Designing a minibinder against a phage tail assembly protein

The starting design is a 64-residue helical minibinder aimed at a phage tail assembly protein from Mycobacteroides chelonae. All structures and outcomes here come from computational prediction, not measurement.

Target sequence: MSNVFTLDSYREEVEREFAPFKLQITEDVTLTLRNLIRIPETKRKKAFSLIEELQDVKASDSRDISDNGDSLDLAAAIGLQLIPLVADNETVANQLVEAIRDDVPLIMKVLEGWMEATQVGEATSSEG

Starting design: SSDLKLYLKILIVYLFAPFNPEFGHRVSRIYARLRSASSEEERREIAEELDEVFDELIEFLRSQ

The binder's first helix lies along a largely hydrophobic surface running from target V104 and M108 to L36 and F48. Its third helix follows the target from F48 to S60, mixing nonpolar packing with hydrogen bonds and salt bridges. Substitutions always refer to the binder, and each candidate is compared with its parent, the best design so far.

1. Binder L8 rests on target A75 and M108, F16 sits among target L36, A47, F48, I51 and L82, and L50 grazes target A59. Does L8T+F16Q+L50Y strengthen or weaken the complex? Prediction: It weakens it greatly. No reliable binding position emerges. Putting polar groups at two hydrophobic contacts may be responsible, though the substitutions cannot be separated.

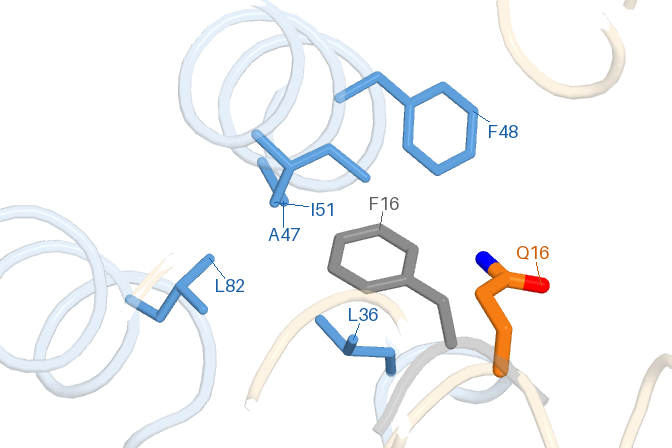
F16Q overlaid on the parent's pose near target L36, F48 and I51, with the old side chain gray, the new one orange and target residues blue. Throughout, dashed lines are the polar contacts of just the one model drawn; only those that persist from model to model count as bonds in the text.

2. Binder L8 touches target A75 and M108, P18 meets target F18, N35 and I37, and L61 leans on target F48. Does L8A+P18F+L61I improve binding? Prediction: No, it is a large regression. The model cannot place the binder with confidence. Alanine may leave a gap, while phenylalanine may fit poorly where the compact proline sat.

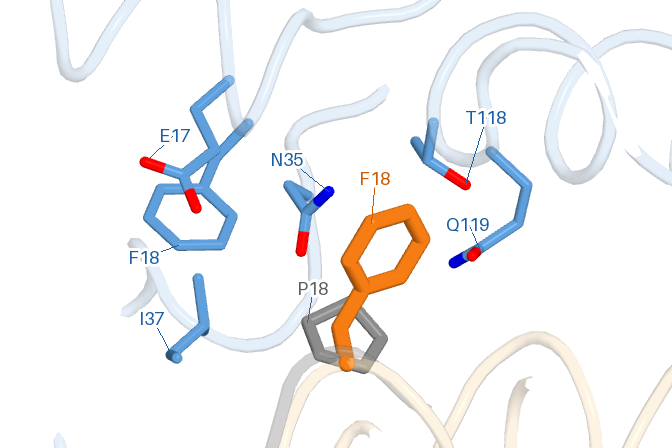
P18F overlaid on the parent's pose near target F18, N35 and I37.

3. Binder A17 has no consistent contact, A47 lies against target A59 and S60, and L50 brushes target A59. Is A17L+A47Q+L50E enhancing, neutral or detrimental for affinity? Prediction: Strongly detrimental. The binder's placement becomes uncertain. Glutamine may need more room than position 47 offers, but no contacts are available to confirm this.

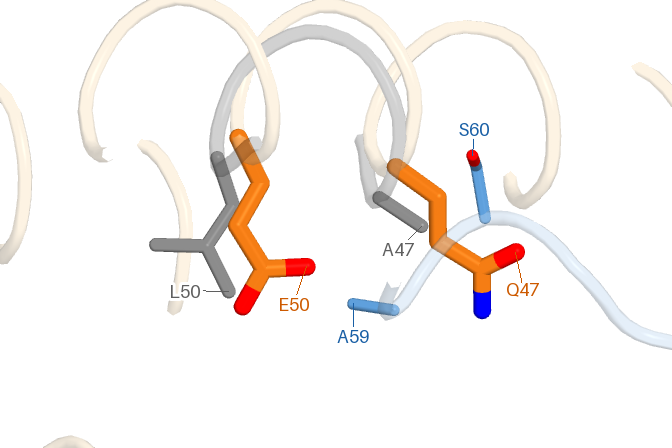
A47Q and L50E overlaid on the parent's pose beside target A59 and S60.

4. Binder L6 grazes target A59, Y14 touches target M115 and Q119, and F54 covers target I51, L54 and Q55. Could L6Q+Y14M+F54Y boost binding? Prediction: No, it likely reduces binding sharply. Q6 has no lasting contact, M14 keeps only target M115, losing a backbone hydrogen bond to Q119, and Y54 keeps only target I51. This thinning across two helices may explain the drop, without implicating any one substitution.

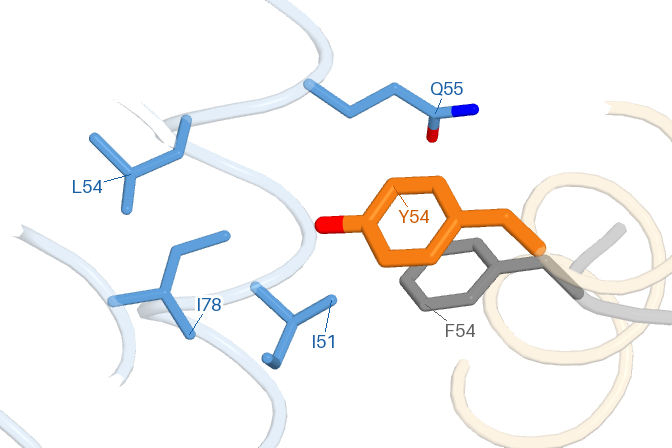
F54Y beside target I51, L54 and Q55.

5. Binder F16 fills the pocket around target F48, L50 lightly touches target A59, and F54 lies over target I51, L54 and Q55. Does F16Q+L50F+F54A improve recognition of the target? Prediction: No, recognition worsens greatly. No dependable arrangement of the complex appears. Removing two aromatic rings from the interface at once plausibly sacrifices too much packing.

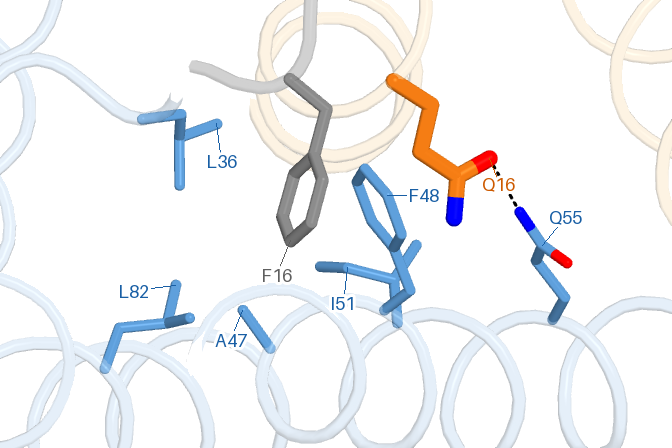
F16Q among target L36, A47, F48, I51 and L82.

6. Binder F54 contacts target I51, L54 and Q55. Does F54E strengthen or weaken the complex? Prediction: It strengthens it. Glutamate gives up I51, stays against L54 and Q55, and hydrogen-bonds to the Q55 backbone. Elsewhere, binder Y7 gains a hydrogen bond to target E112 and I12 reaches target L54, although L11 loses target M115. A long polar side chain may suit this partly polar site. F54E is carried forward.

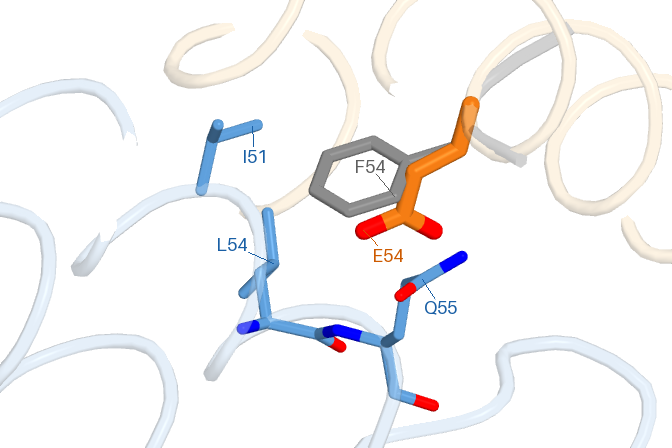
F54E beside target I51, L54 and Q55.

7. Binder F19 nestles among target L36, I37, R44 and F48, I58 touches target I51, E52 and Q55, and L61 meets target F48. Is F19V+I58R+L61W an improvement in binding? Prediction: No, a severe regression. The model finds no convincing complex. Shrinking one side chain near target F48 while enlarging two others may spoil the fit.

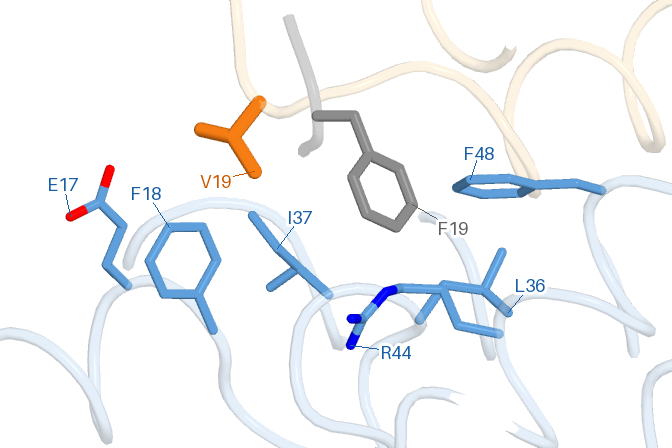
F19V overlaid on the parent's pose near target L36, I37, R44 and F48.

8. Binder Y7 touches target M108 and hydrogen-bonds to E112, F19 occupies the site by target I37, and E54 bonds to the backbone of target Q55. How does Y7L+F19Y+E54D affect affinity? Prediction: It is highly detrimental. The binder has no well-defined position. Leucine cannot make the tyrosine's hydrogen bond, aspartate may fall short, and the added hydroxyl at 19 may be hard to bury. Any of these could contribute.

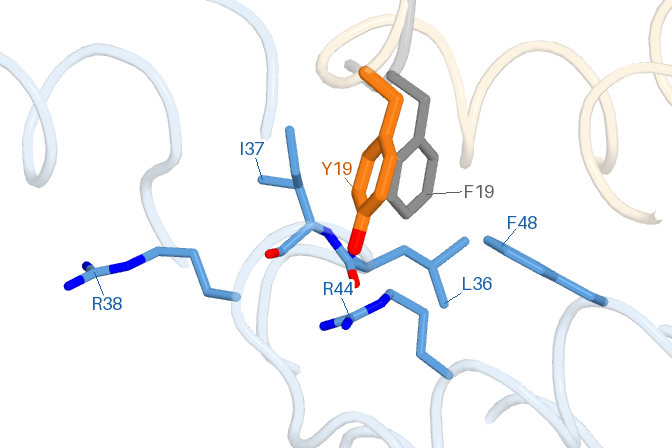
F19Y overlaid on the parent's pose near target L36, I37, R44 and F48.

9. Binder P18 sits against target F18, N35 and I37. Could P18N boost binding? Prediction: No, it likely reduces binding. That packing gives way to a backbone hydrogen bond with target N35. Farther along the helix, some hydrophobic contacts appear, but binder K5 and K9 lose their packing with target V57. Proline's rigid, nonpolar ring seems to be worth more here than the new bond.

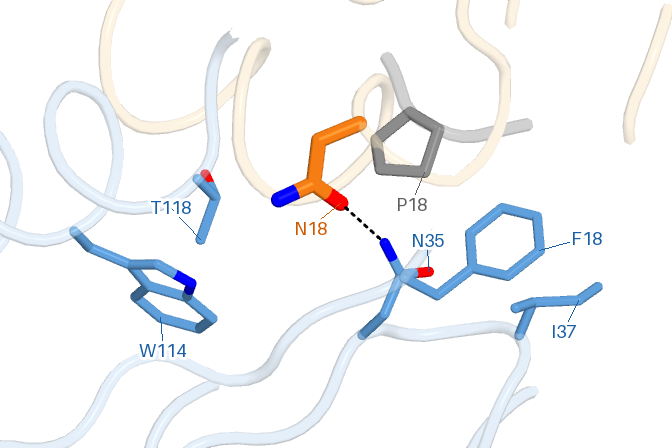
P18N beside target F18, N35 and I37.

10. Binder F19 contacts target L36, I37, R44 and F48. Does F19L confer better recognition? Prediction: No, recognition worsens. Leucine reaches only I37 and F48. Nearby, binder F16 loses target L82 and P18 loses target F18. Hydrophobicity alone appears insufficient, probably because the broad ring is needed to span the site.

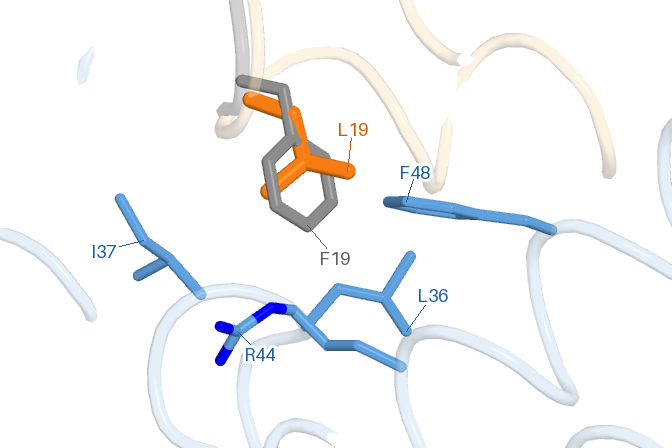
F19L among target L36, I37, R44 and F48.

11. In the parent, L8 touches target A75, A76 and M108, L11 touches target M108 and E112, and I58 touches target I51, E52 and Q55. Does L8F+L11I+I58V strengthen or weaken the complex? Prediction: It strengthens it. F8 reaches target L72, A76, V104, I107, M108 and L111, while I11 meets target L111, E112 and M115. V58 keeps the same partners, and binder Y7 loses its bond to target E112. Fuller occupation of the hydrophobic pocket at position 8 is a plausible cause, though it is not tested alone. All three substitutions are carried forward.

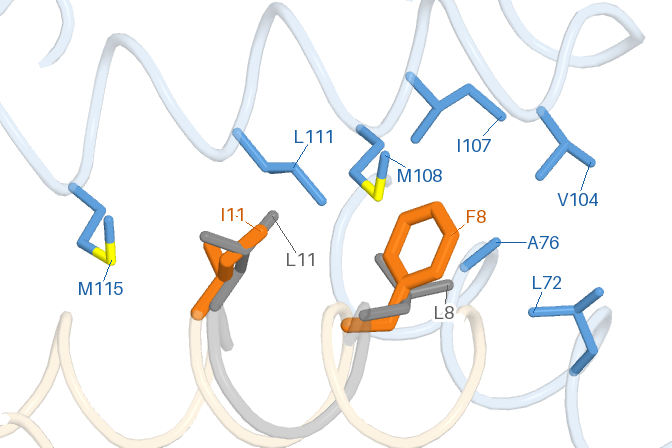
L8F and L11I against target L72, V104, I107, M108, L111 and M115.

12. Binder L4 rests on target L72 and M108, Y7 skims target M108, and P18 meets target F18, N35 and I37. Does L4M+Y7M+P18N improve binding? Prediction: No, it is a large regression. The docking becomes unreliable. P18N, unfavorable alone in candidate 9, probably contributes, and two flexible methionines may add to the cost.

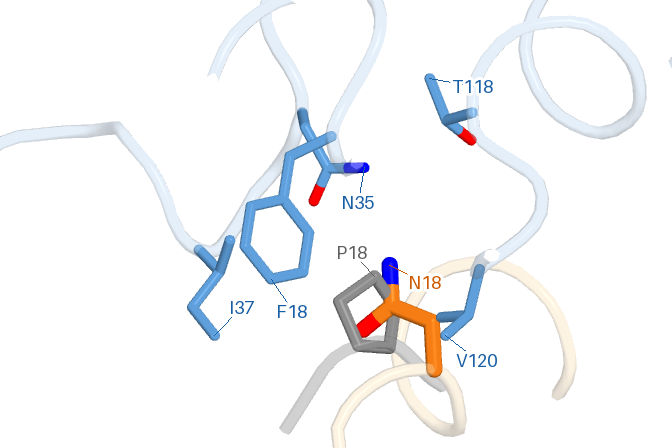
P18N overlaid on the parent's pose near target F18, N35 and I37.

13. Binder S2 has no regular partner, F16 fills the pocket around target F48, and E54 touches target L54 and Q55, bonding to the latter's backbone. Is S2K+F16S+E54Y enhancing, neutral or detrimental for affinity? Prediction: Roughly neutral, so the parent stays. K2 grazes target N68, and S16 only brushes target L36 and I51. Y54 covers target I51, L54 and Q55 and hydrogen-bonds to the I51 backbone, perhaps offsetting the emptied pocket. F16 is therefore dispensable in this combination, and the failure of candidate 4 cannot simply be assigned to tyrosine at 54.

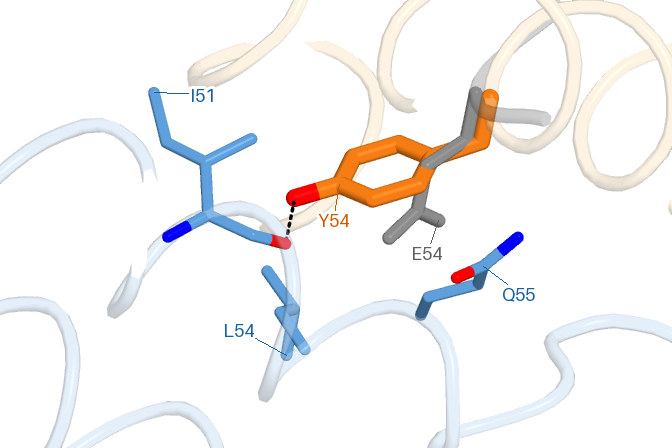
E54Y beside target I51, L54 and Q55.

14. Binder F8 occupies the pocket by target V104 and M108. K9 touches target L54, V57 and A59, bonding to the V57 backbone, and I11 meets target L111, E112 and M115. Could F8Y+K9E+I11V boost binding? Prediction: No, it likely reduces binding greatly. Y8 stays in the pocket and hydrogen-bonds to the backbone of target V104 and M108. E9 trades the lysine's contacts for a salt bridge with target K58, and V11 loses target E112. The new polar bonds may not repay the cost of burying a hydroxyl and losing the hold on V57.

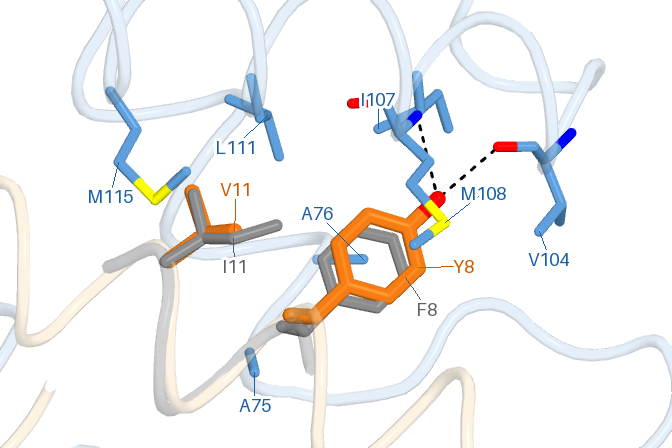
F8Y and I11V against target A75, V104, M108, L111 and M115.

15. In the current parent, F19 still contacts target L36, I37, R44 and F48. Does F19L improve recognition in this setting? Prediction: No, recognition worsens. As in candidate 10, leucine keeps only I37 and F48, and binder F16 loses target L82. The repeat suggests that the ring at 19 also helps seat its neighbor.

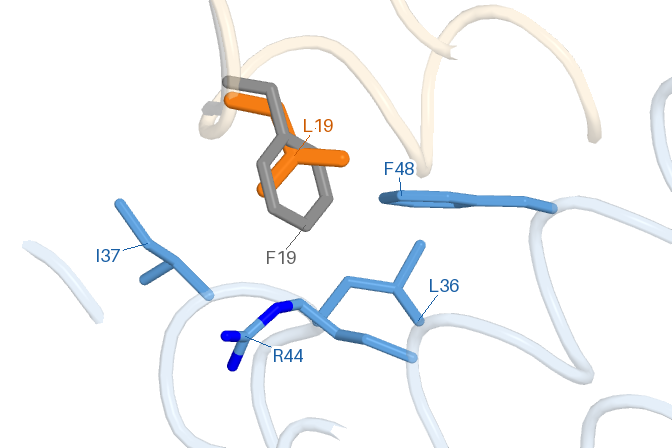
F19L beside target L36, I37, R44 and F48.

16. Binder K5 touches target V57 and bonds to the K58 backbone, V13 grazes target I51 and L54, and Y14 rests on target M115 and Q119. Does K5L+V13T+Y14M strengthen or weaken the complex? Prediction: It strengthens it. L5 shifts to target S71, T13 remains a marginal contact, and M14 keeps both partners while adding a backbone hydrogen bond to target Q119. Binder K9 also gains a bond to the backbone of target L54. These bonds may help, but Y14M also appears in candidate 4, so its effect may depend on its surroundings. All three substitutions are carried forward.

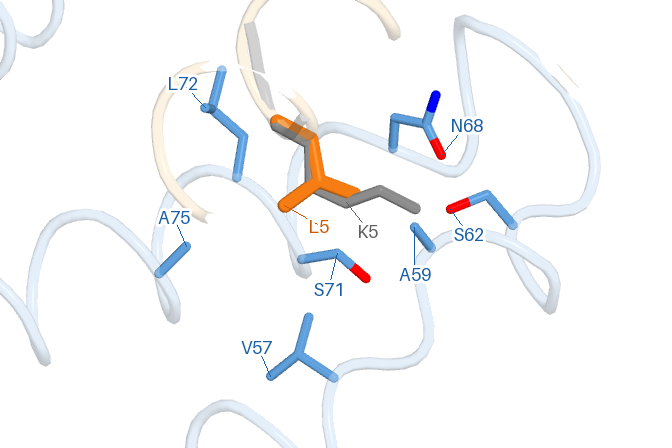
K5L near target V57, S71 and L72.

17. Binder P18 meets target F18, N35 and I37, F19 spans target L36, I37, R44 and F48, and V58 touches target I51, E52 and Q55. Is P18Q+F19R+V58I an improvement in binding? Prediction: No, a regression. Q18 turns to hydrogen-bond with target T118 and the Q119 backbone, R19 retains only target I37, and I58 adds target F48. Lost nonpolar packing at 18 and 19 probably outweighs the gains, and arginine may be unwelcome near target R44.

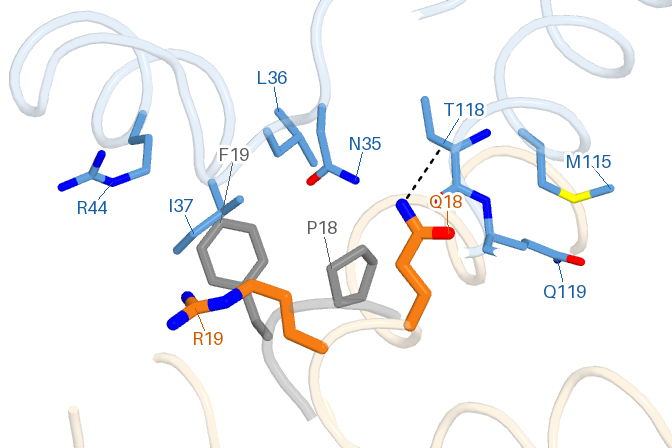
P18Q and F19R near target I37, R44, T118 and Q119.

The best design overall is candidate 16, which carries K5L+L8F+L11I+V13T+Y14M+F54E+I58V. It is predicted to bind far better than the starting design, with a confidently modelled interface.

Final design: SSDLLLYFKIIITMLFAPFNPEFGHRVSRIYARLRSASSEEERREIAEELDEVEDELVEFLRSQ

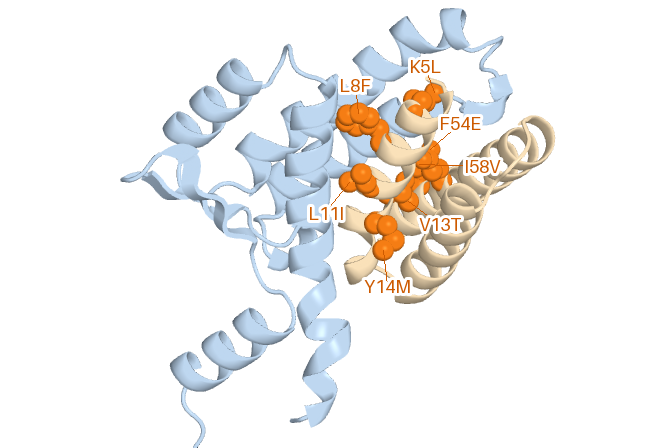
The final complex, with the target pale blue, the binder pale orange and side chains that differ from the start as orange spheres.

For this target, the predictions favor a hydrophobic first helix with well-fitted anchors at both ends. At one end, the best design places phenylalanine at binder position 8, between target L72, V104 and L111, supported by nonpolar residues at 4, 11, 12 and 15. At the other, it keeps P18 and F19 against target I37, the two residues whose replacement alone lowers predicted binding. Binder F16 packs extensively around target F48, although one combination tolerates serine there.

Polar groups are favored along the target's L54 to S60 stretch. Binder K9 and D51 hydrogen-bond to its backbone, and D55 pairs with target K58, while R62 pairs with nearby target E52. Glutamate at binder position 54 is the only substitution predicted to help on its own, although its direct contacts fade in the final design.

The predictions argue against replacing P18 or F19 and, less directly, against small or polar residues at 8 or a charge reversal at 9. They also caution against trading fitted nonpolar packing for extra hydrogen bonds in the pockets along the first helix.